The target was the bifunctional 4-hydroxy-2-oxoglutarate aldolase/2-dehydro-3-deoxy-phosphogluconate aldolase from Cytophagia. The site spanned its N-terminal helix and neighbouring helix ends and loops, and the binder was a helical 66-residue minibinder.

Target sequence: MTSQLIEATVQSIEQSAIVPVFYHDDADICLSVLKVCHQAGVKVFEFTNRGAAALKNFEVLQNYAAQHPDLLLGIGTILSTEESKTFLSKGARFVVSPALIPSMCAIQANSYTPWIPGCGTVTEVVKAKELGARLIKVFPGNVLGPAFVSAVRAILPEVKLMPTGGVEPTINNLTAWFDAGVVAVGMGSQLFTKELISKQDWSGMEKRVKDTLSMINQIKN

Starting binder: MSKIEILKKIIKKLIKIYKDDKSLRELIEAIRDQIDKHDDPDDEAIYKQIANRIAWLIYLAKQKKK

The two are predicted to dock like this:
Amino acid sequence: MTSQLIEATVQSIEQSAIVPVFYHDDADICLSVLKVCHQAGVKVFEFTNRGAAALKNFEVLQNYAAQHPDLLLGIGTILSTEESKTFLSKGARFVVSPALIPSMCAIQANSYTPWIPGCGTVTEVVKAKELGARLIKVFPGNVLGPAFVSAVRAILPEVKLMPTGGVEPTINNLTAWFDAGVVAVGMGSQLFTKELISKQDWSGMEKRVKDTLSMINQIKN
Amino acid sequence: MSKIEILKKIIKKLIKIYKDDKSLRELIEAIRDQIDKHDDPDDEAIYKQIANRIAWLIYLAKQKKK
Repeated sequence: MTSQLIEATVQSIEQSAIVPVFYHDDADICLSVLKVCHQAGVKVFEFTNRGAAALKNFEVLQNYAAQHPDLLLGIGTILSTEESKTFLSKGARFVVSPALIPSMCAIQANSYTPWIPGCGTVTEVVKAKELGARLIKVFPGNVLGPAFVSAVRAILPEVKLMPTGGVEPTINNLTAWFDAGVVAVGMGSQLFTKELISKQDWSGMEKRVKDTLSMINQIKN
Repeated sequence: MSKIEILKKIIKKLIKIYKDDKSLRELIEAIRDQIDKHDDPDDEAIYKQIANRIAWLIYLAKQKKK
């Protein structure tokens, strides 16, 4: 059984506590964002399958990640096992779906790699756990809120949950999530603002990522 | 020596080095099981993935010594 590789990868995501989520059509921008996050101390990064350039740009990012054993690069916005195979063959270290798609549970046995389904109901969380998910994405996070996490954990206290969608880089928002018992947070547009991207303000982006990591470290310690 | 045999030799050495760390030993054995299940000696993509996992494992082992 491949559970040890999956569990160790999930533990690395928990230790990182933040998973930046990003997509851009321009490979140079993708690489700059990944490098800035890594320089700021990020160890886990989720690229997404959101455009025609996704595979090409993932390969560019994976060439960087392969040189840095501390960095886990995964792929999100995957909707089938068929879509996952291409990114797994290029070295994806985890696969995220925005919904619970039961057939995708086979990814874990077939690739020794975590499948992280998005769930929005208790029933979906129970089903994902039954199918062997070790980490479950709460999506969309801003709609469901920390109260959803607290309610699920009252029933399933060992489940590992990570919200994505509208998670804010503020002490109050992050405290509410971690107090509810999440193991990590996914953060996209709230971290990578339109202004930072359009101006290619890499030093401003690095500061924002560092400040967010500092807030999380204060909350968890 | 084939790429698979090189990876198997590396794994065998890592098992000896970390034999007293149950969690690392189990992780090394899981990587070995992945190698043993693969039957295409010329699949460059799978061997690159396994090499990256070995490098990641060594990183994890160094973090435990902190």

All structures and binding outcomes here were computed, and none was measured. Each round made substitutions in the reference, the best binder so far, which was initially the starting design.

Round 1 made A30->F, A55->F, W56->L and Y59->I. Binder A30 had touched target L5, A55 had met P69, W56 had covered A8, T9, L72 and R93, and Y59 had lain against P69 and D70. Predicted affinity fell sharply from the reference, and the variant could not be placed reliably. Crowding at the former alanines or loss of the two aromatic rings could have been responsible.

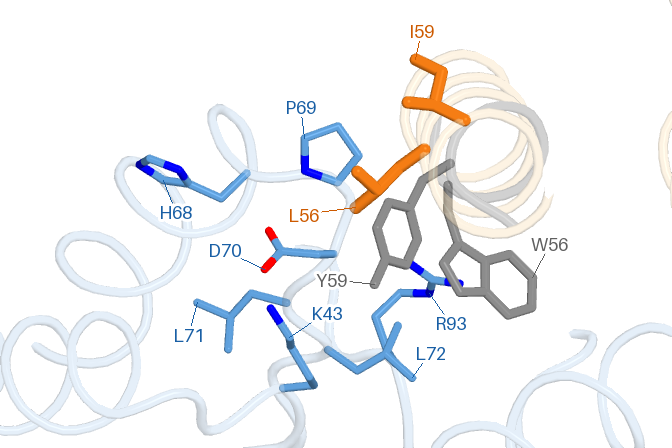
W56->L and Y59->I overlaid on the reference pose near target P69, D70, L72 and R93, with old side chains gray, new ones orange and target residues blue. Each close-up shows one of several predicted models, with close polar atoms joined by dashes; only those that persist from model to model count as bonds in the text.

Round 2 made L27->M and A55->K. Binder L27 had rested on target L5 and A8, and A55 on P69. The pair merited a look, as it improved predicted binding, and it became the reference. M27 kept leucine's contacts and added target Q4, which binder E26 now also touched, while K55 stayed on P69. Flexible methionine may have followed the target helix more closely, though lysine could equally have contributed.

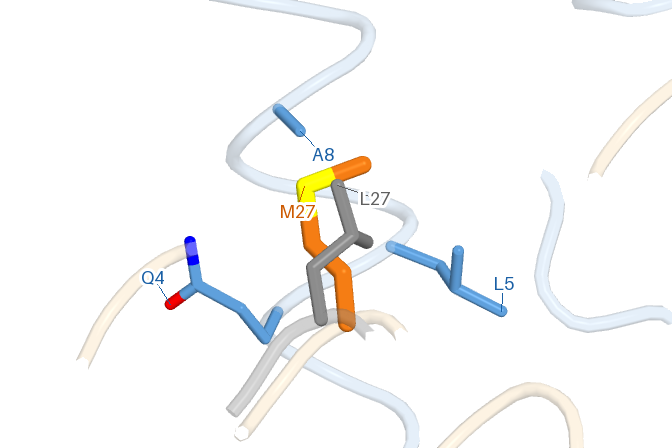
L27->M beside target Q4, L5 and A8.

Round 3 made I31->Q and R53->H. Binder I31 had touched target L5. R53 had lain against target Y112 and hydrogen-bonded to T113 and the backbone of S111 and Y112, close to the like charge of R93. The complex was expected to be much weaker, and no dependable pose emerged. Glutamine may have disturbed a nonpolar contact, or histidine may have fallen short of the loop.

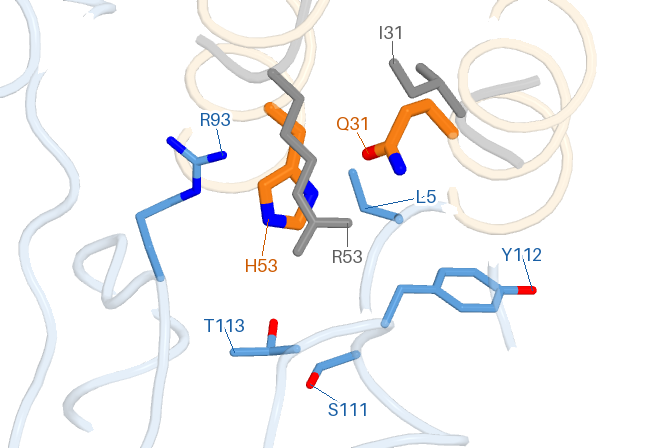
R53->H and I31->Q near target L5, R93 and S111 to T113.

Round 4 made Q34->H and R53->E, at two binder positions that had touched target Y112. Modelled affinity dropped far below the reference. H34 stayed on Y112, but E53 touched only target L5, and arginine's hydrogen bonds were gone. A negative charge might have suited target R93, but it probably made a poor partner for the loop's backbone carbonyls.

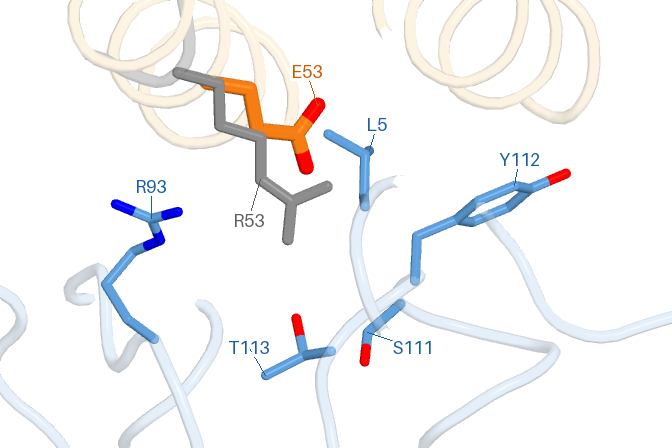
R53->E with target L5, R93 and S111 to T113.

Round 5 made E29->A and Q34->H. Binder E29 had no lasting target contact, and Q34 had leaned on target Y112. This pair was of interest for a predicted gain in binding, and it became the reference. H34 kept Y112 and binder D33 now packed there too, while Q49 traded its bond to the target L88 backbone for contact with S89. The imidazole may have suited the tyrosine ring, or alanine may have steadied the binder helix. Histidine's presence here pointed to E53 as the likelier problem in round 4.

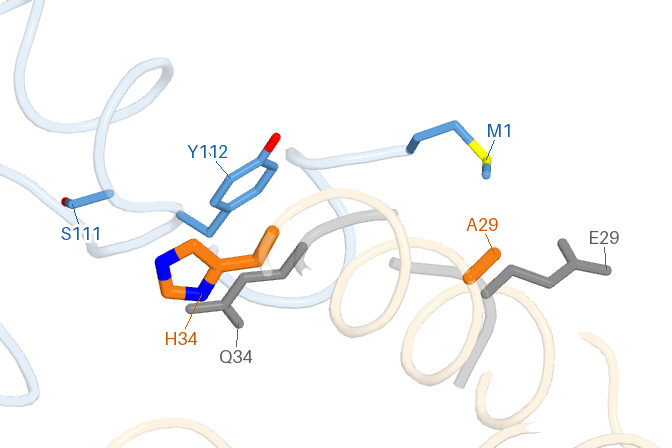
Q34->H and E29->A near target S111 and Y112.

Round 6 made I50->V and W56->F. Binder I50 had made no regular contact, whereas W56 had spanned target A8, T9, L72 and R93. The substitutions were expected to weaken the complex greatly. F56 lost T9, and V50 remained clear of the target. The smaller ring may have fitted loosely in these surroundings, or valine may have altered the binder's own packing.

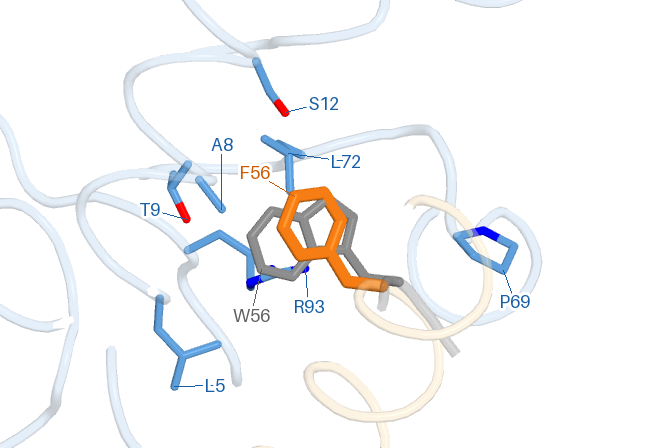
W56->F among target A8, T9, L72 and R93.

Round 7 made D40->K and N52->Q. Binder D40 had hydrogen-bonded to target S89, and N52 had touched A66. Predicted affinity held about level, so the reference stayed. K40 left the target, while the longer Q52 kept A66 and bonded to target Q62, and binder K37 engaged Y112. Gains and losses at the rim may have cancelled.

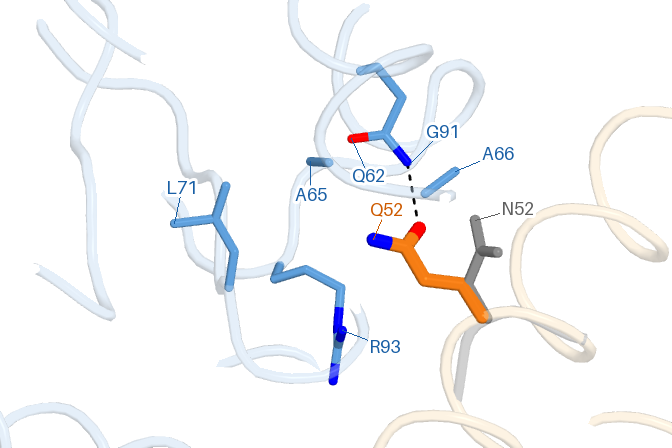
N52->Q beside target Q62 and A66.

Round 8 made R53->Q and L57->V. Binder R53 had touched target L5 and Y112 and bonded to the S111 to T113 stretch, while L57 had no persistent contact. Notably, modelled binding hardly moved, and the pair was not kept. Q53 retained L5 and the S111 backbone bond, V57 grazed L5, and binder A30 and I31 came off it. Removing the positive charge near target R93 may have offset the lost bonds.

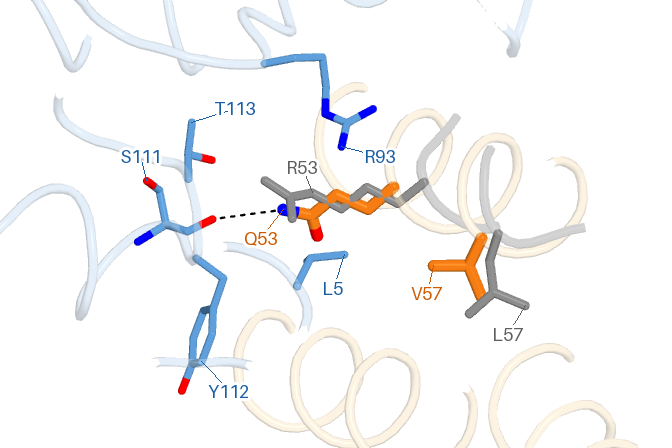
R53->Q and L57->V near target L5, R93 and S111 to T113.

Round 9 made A45->G and W56->F. Binder A45 had just brushed target S89, and W56 had sat on A8, T9, L72 and R93. The expected result was a far weaker complex. Yet G45 and F56 touched the same residues as their predecessors, so the contacts did not explain the loss.

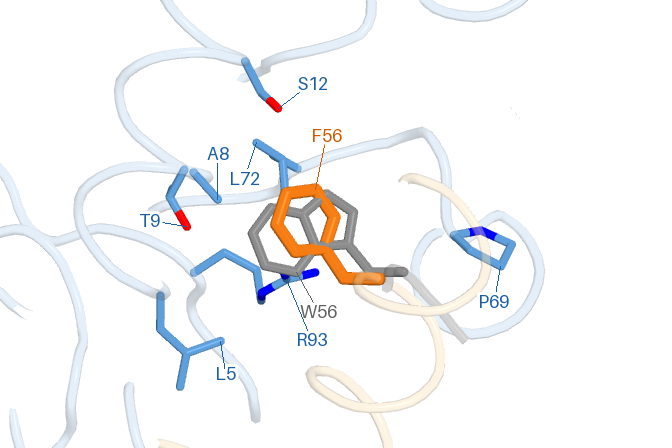
W56->F with target A8, T9, L72 and R93.

Round 10 made S23->T, D33->W, N52->E and Y59->R. Binder S23 had hydrogen-bonded to target Q4 and D33 to Y112, while N52 had touched A66 and Y59 had covered P69 and D70. Computed affinity decreased steeply, leaving no trustworthy pose. Tryptophan's bulk beside Y112 and the loss of the ring over P69 were plausible causes, but neither was isolated.

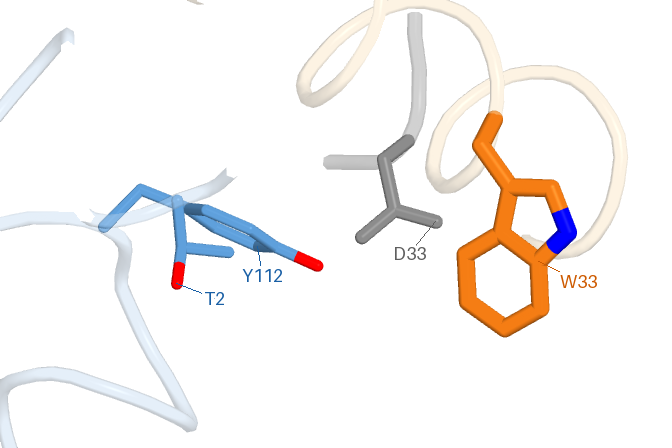
D33->W overlaid on the reference pose beside target T2 and Y112.

Round 11 made M27->E, D33->E, D40->S and R53->L. Binder M27 had lain along target Q4, L5 and A8, while D33 had bonded to Y112, D40 to S89, and R53 to the S111 to T113 stretch. The set stood out for badly impairing predicted binding, and its placement was uncertain. Glutamate at 27 would have put charge on a largely nonpolar patch, and leucine at 53 offered no side-chain hydrogen bonds.

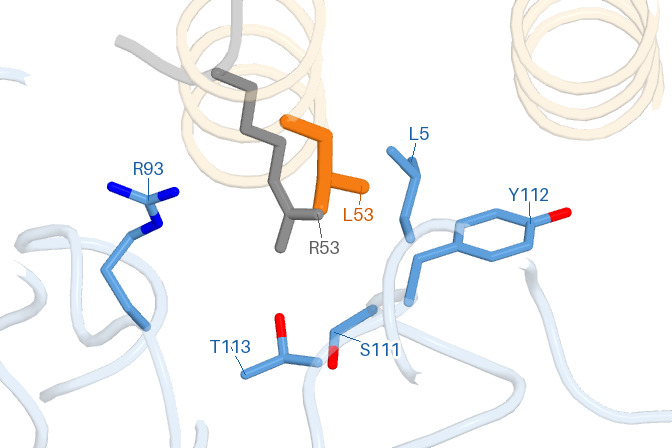
R53->L near target L5, R93 and S111 to T113.

Round 12 made A45->G, R53->Q, W56->F and L57->V, combining rounds 8 and 9. Binder A45 had skimmed target S89, R53 had held the loop around Y112, W56 had covered A8, T9, L72 and R93, and L57 had stood clear. Together they were expected to strengthen the complex, and the variant became the reference.

F56 kept tryptophan's partners and added target L5 and S12, and Q53 held L5 and the S111 backbone. Binder H34 gained a bond to the target backbone at S111, and K37 one at A109, while A30 and I31 left L5. Since neither pair had helped alone, the effect depended on the combination. Smaller neighbours at 53 and 57 may have let phenylalanine settle closer to the target helix.

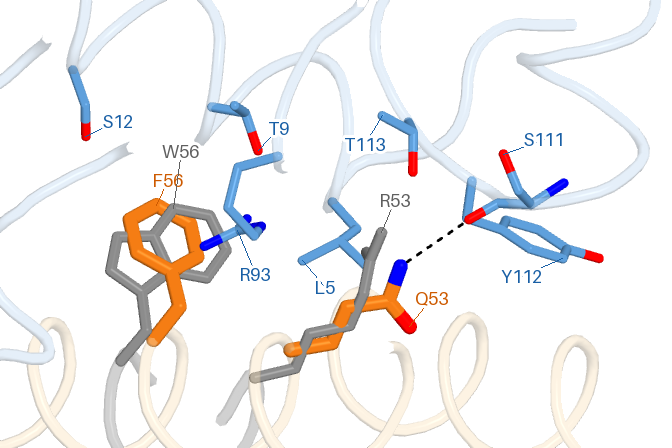
W56->F and R53->Q among target L5, T9, S12, R93 and S111 to T113.

Round 13 made H34->S and Q53->K. Both binder residues had bonded to the target S111 backbone, with H34 also packed against S111 and Y112, and Q53 against L5. Predicted affinity decreased relative to the reference. S34 only grazed the loop, and F56 lost target S12, although K53 kept glutamine's contacts and added a bond to T113. Serine was probably too short, and renewed positive charge near target R93 may also have cost something.

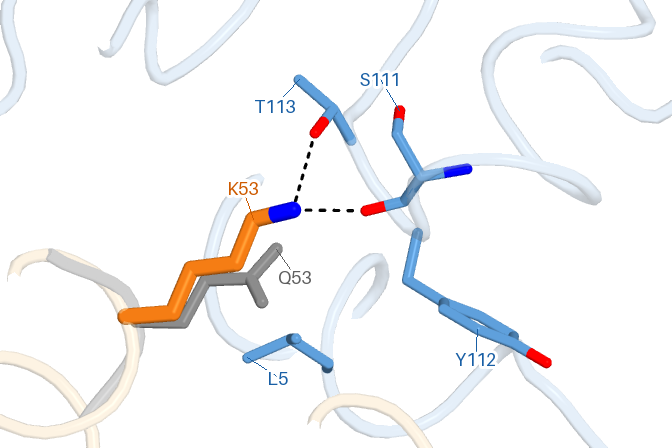
Q53->K with target L5 and S111 to T113.

Round 14 made M27->H, K37->F, N52->I and F56->V. Binder M27 and F56 had packed on the target's N-terminal helix, K37 had touched Y112 and bonded to the A109 backbone, and N52 had bonded to the G91 backbone. The point of interest was a large predicted loss of binding, with no credible pose. Removing two hydrogen-bonding side chains and the central ring at once left the cause unresolved.

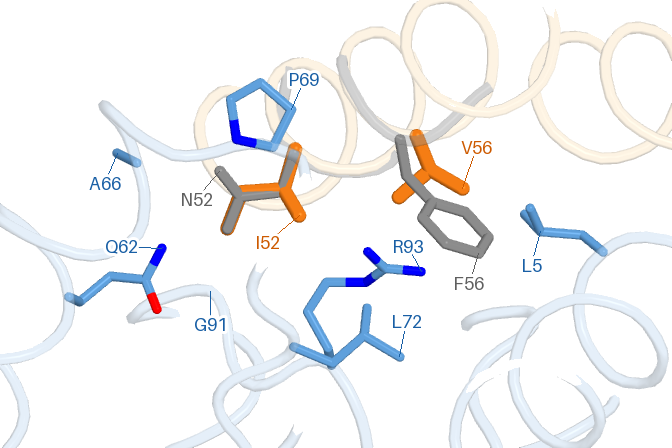
F56->V and N52->I overlaid on the reference pose near target L5, L72, G91 and R93.

Round 15 made K55->I and F56->A. Binder K55 had touched target P69 and bonded to the A66 backbone, and F56 had filled the space among L5, A8, T9, S12, L72 and R93. The complex was expected to weaken severely. I55 kept only P69, A56 scarcely reached R93, and binder H34 and N52 lost their bonds to the target backbone. Emptying the central hydrophobic site probably loosened the wider interface.

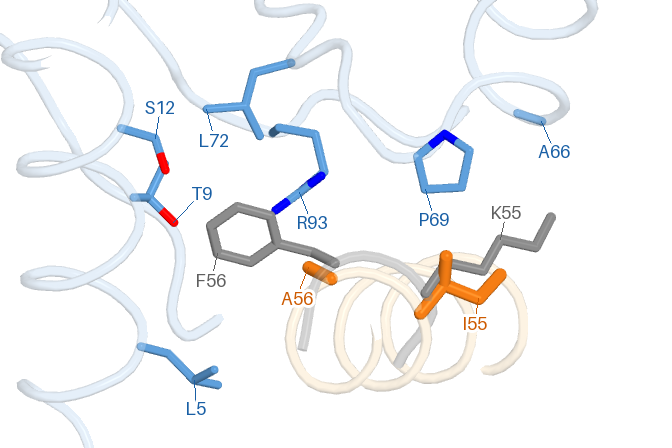
K55->I and F56->A near target L5, A66, P69, L72 and R93.

The best design came from round 12 and carried L27->M, E29->A, Q34->H, A45->G, R53->Q, A55->K, W56->F and L57->V. Its predicted binding was far better than the start's, with a confidently modelled interface.

Final binder: MSKIEILKKIIKKLIKIYKDDKSLREMIAAIRDHIDKHDDPDDEGIYKQIANQIKFVIYLAKQKKK

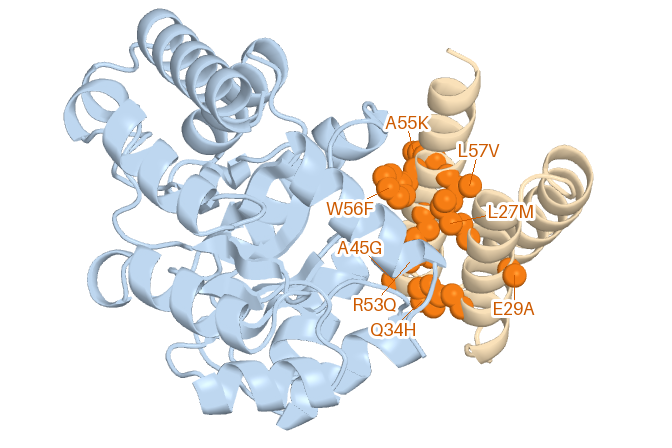
The final complex, with the target pale blue, the binder pale orange and side chains that differ from the start as orange spheres.

Overall, the predictions favored an aromatic ring at binder position 56, between the target's N-terminal helix, L72 and R93. Phenylalanine came out ahead of tryptophan only in the company of G45, Q53 and V57. They also favored methionine at 27 along target Q4, L5 and A8, with K55 and Y59 over P69. Around this centre, the preferred side chains could hydrogen-bond to exposed target backbone: H34 and Q53 to S111, K37 to A109, Q49 to L88, N52 to G91 and K55 to A66.

The predictions disfavored variants with an aliphatic residue at 56, glutamate or histidine at 27, serine at 34, or histidine, glutamate, leucine or lysine at 53. Each of these came with other substitutions, so the warnings applied most firmly to the combinations tried.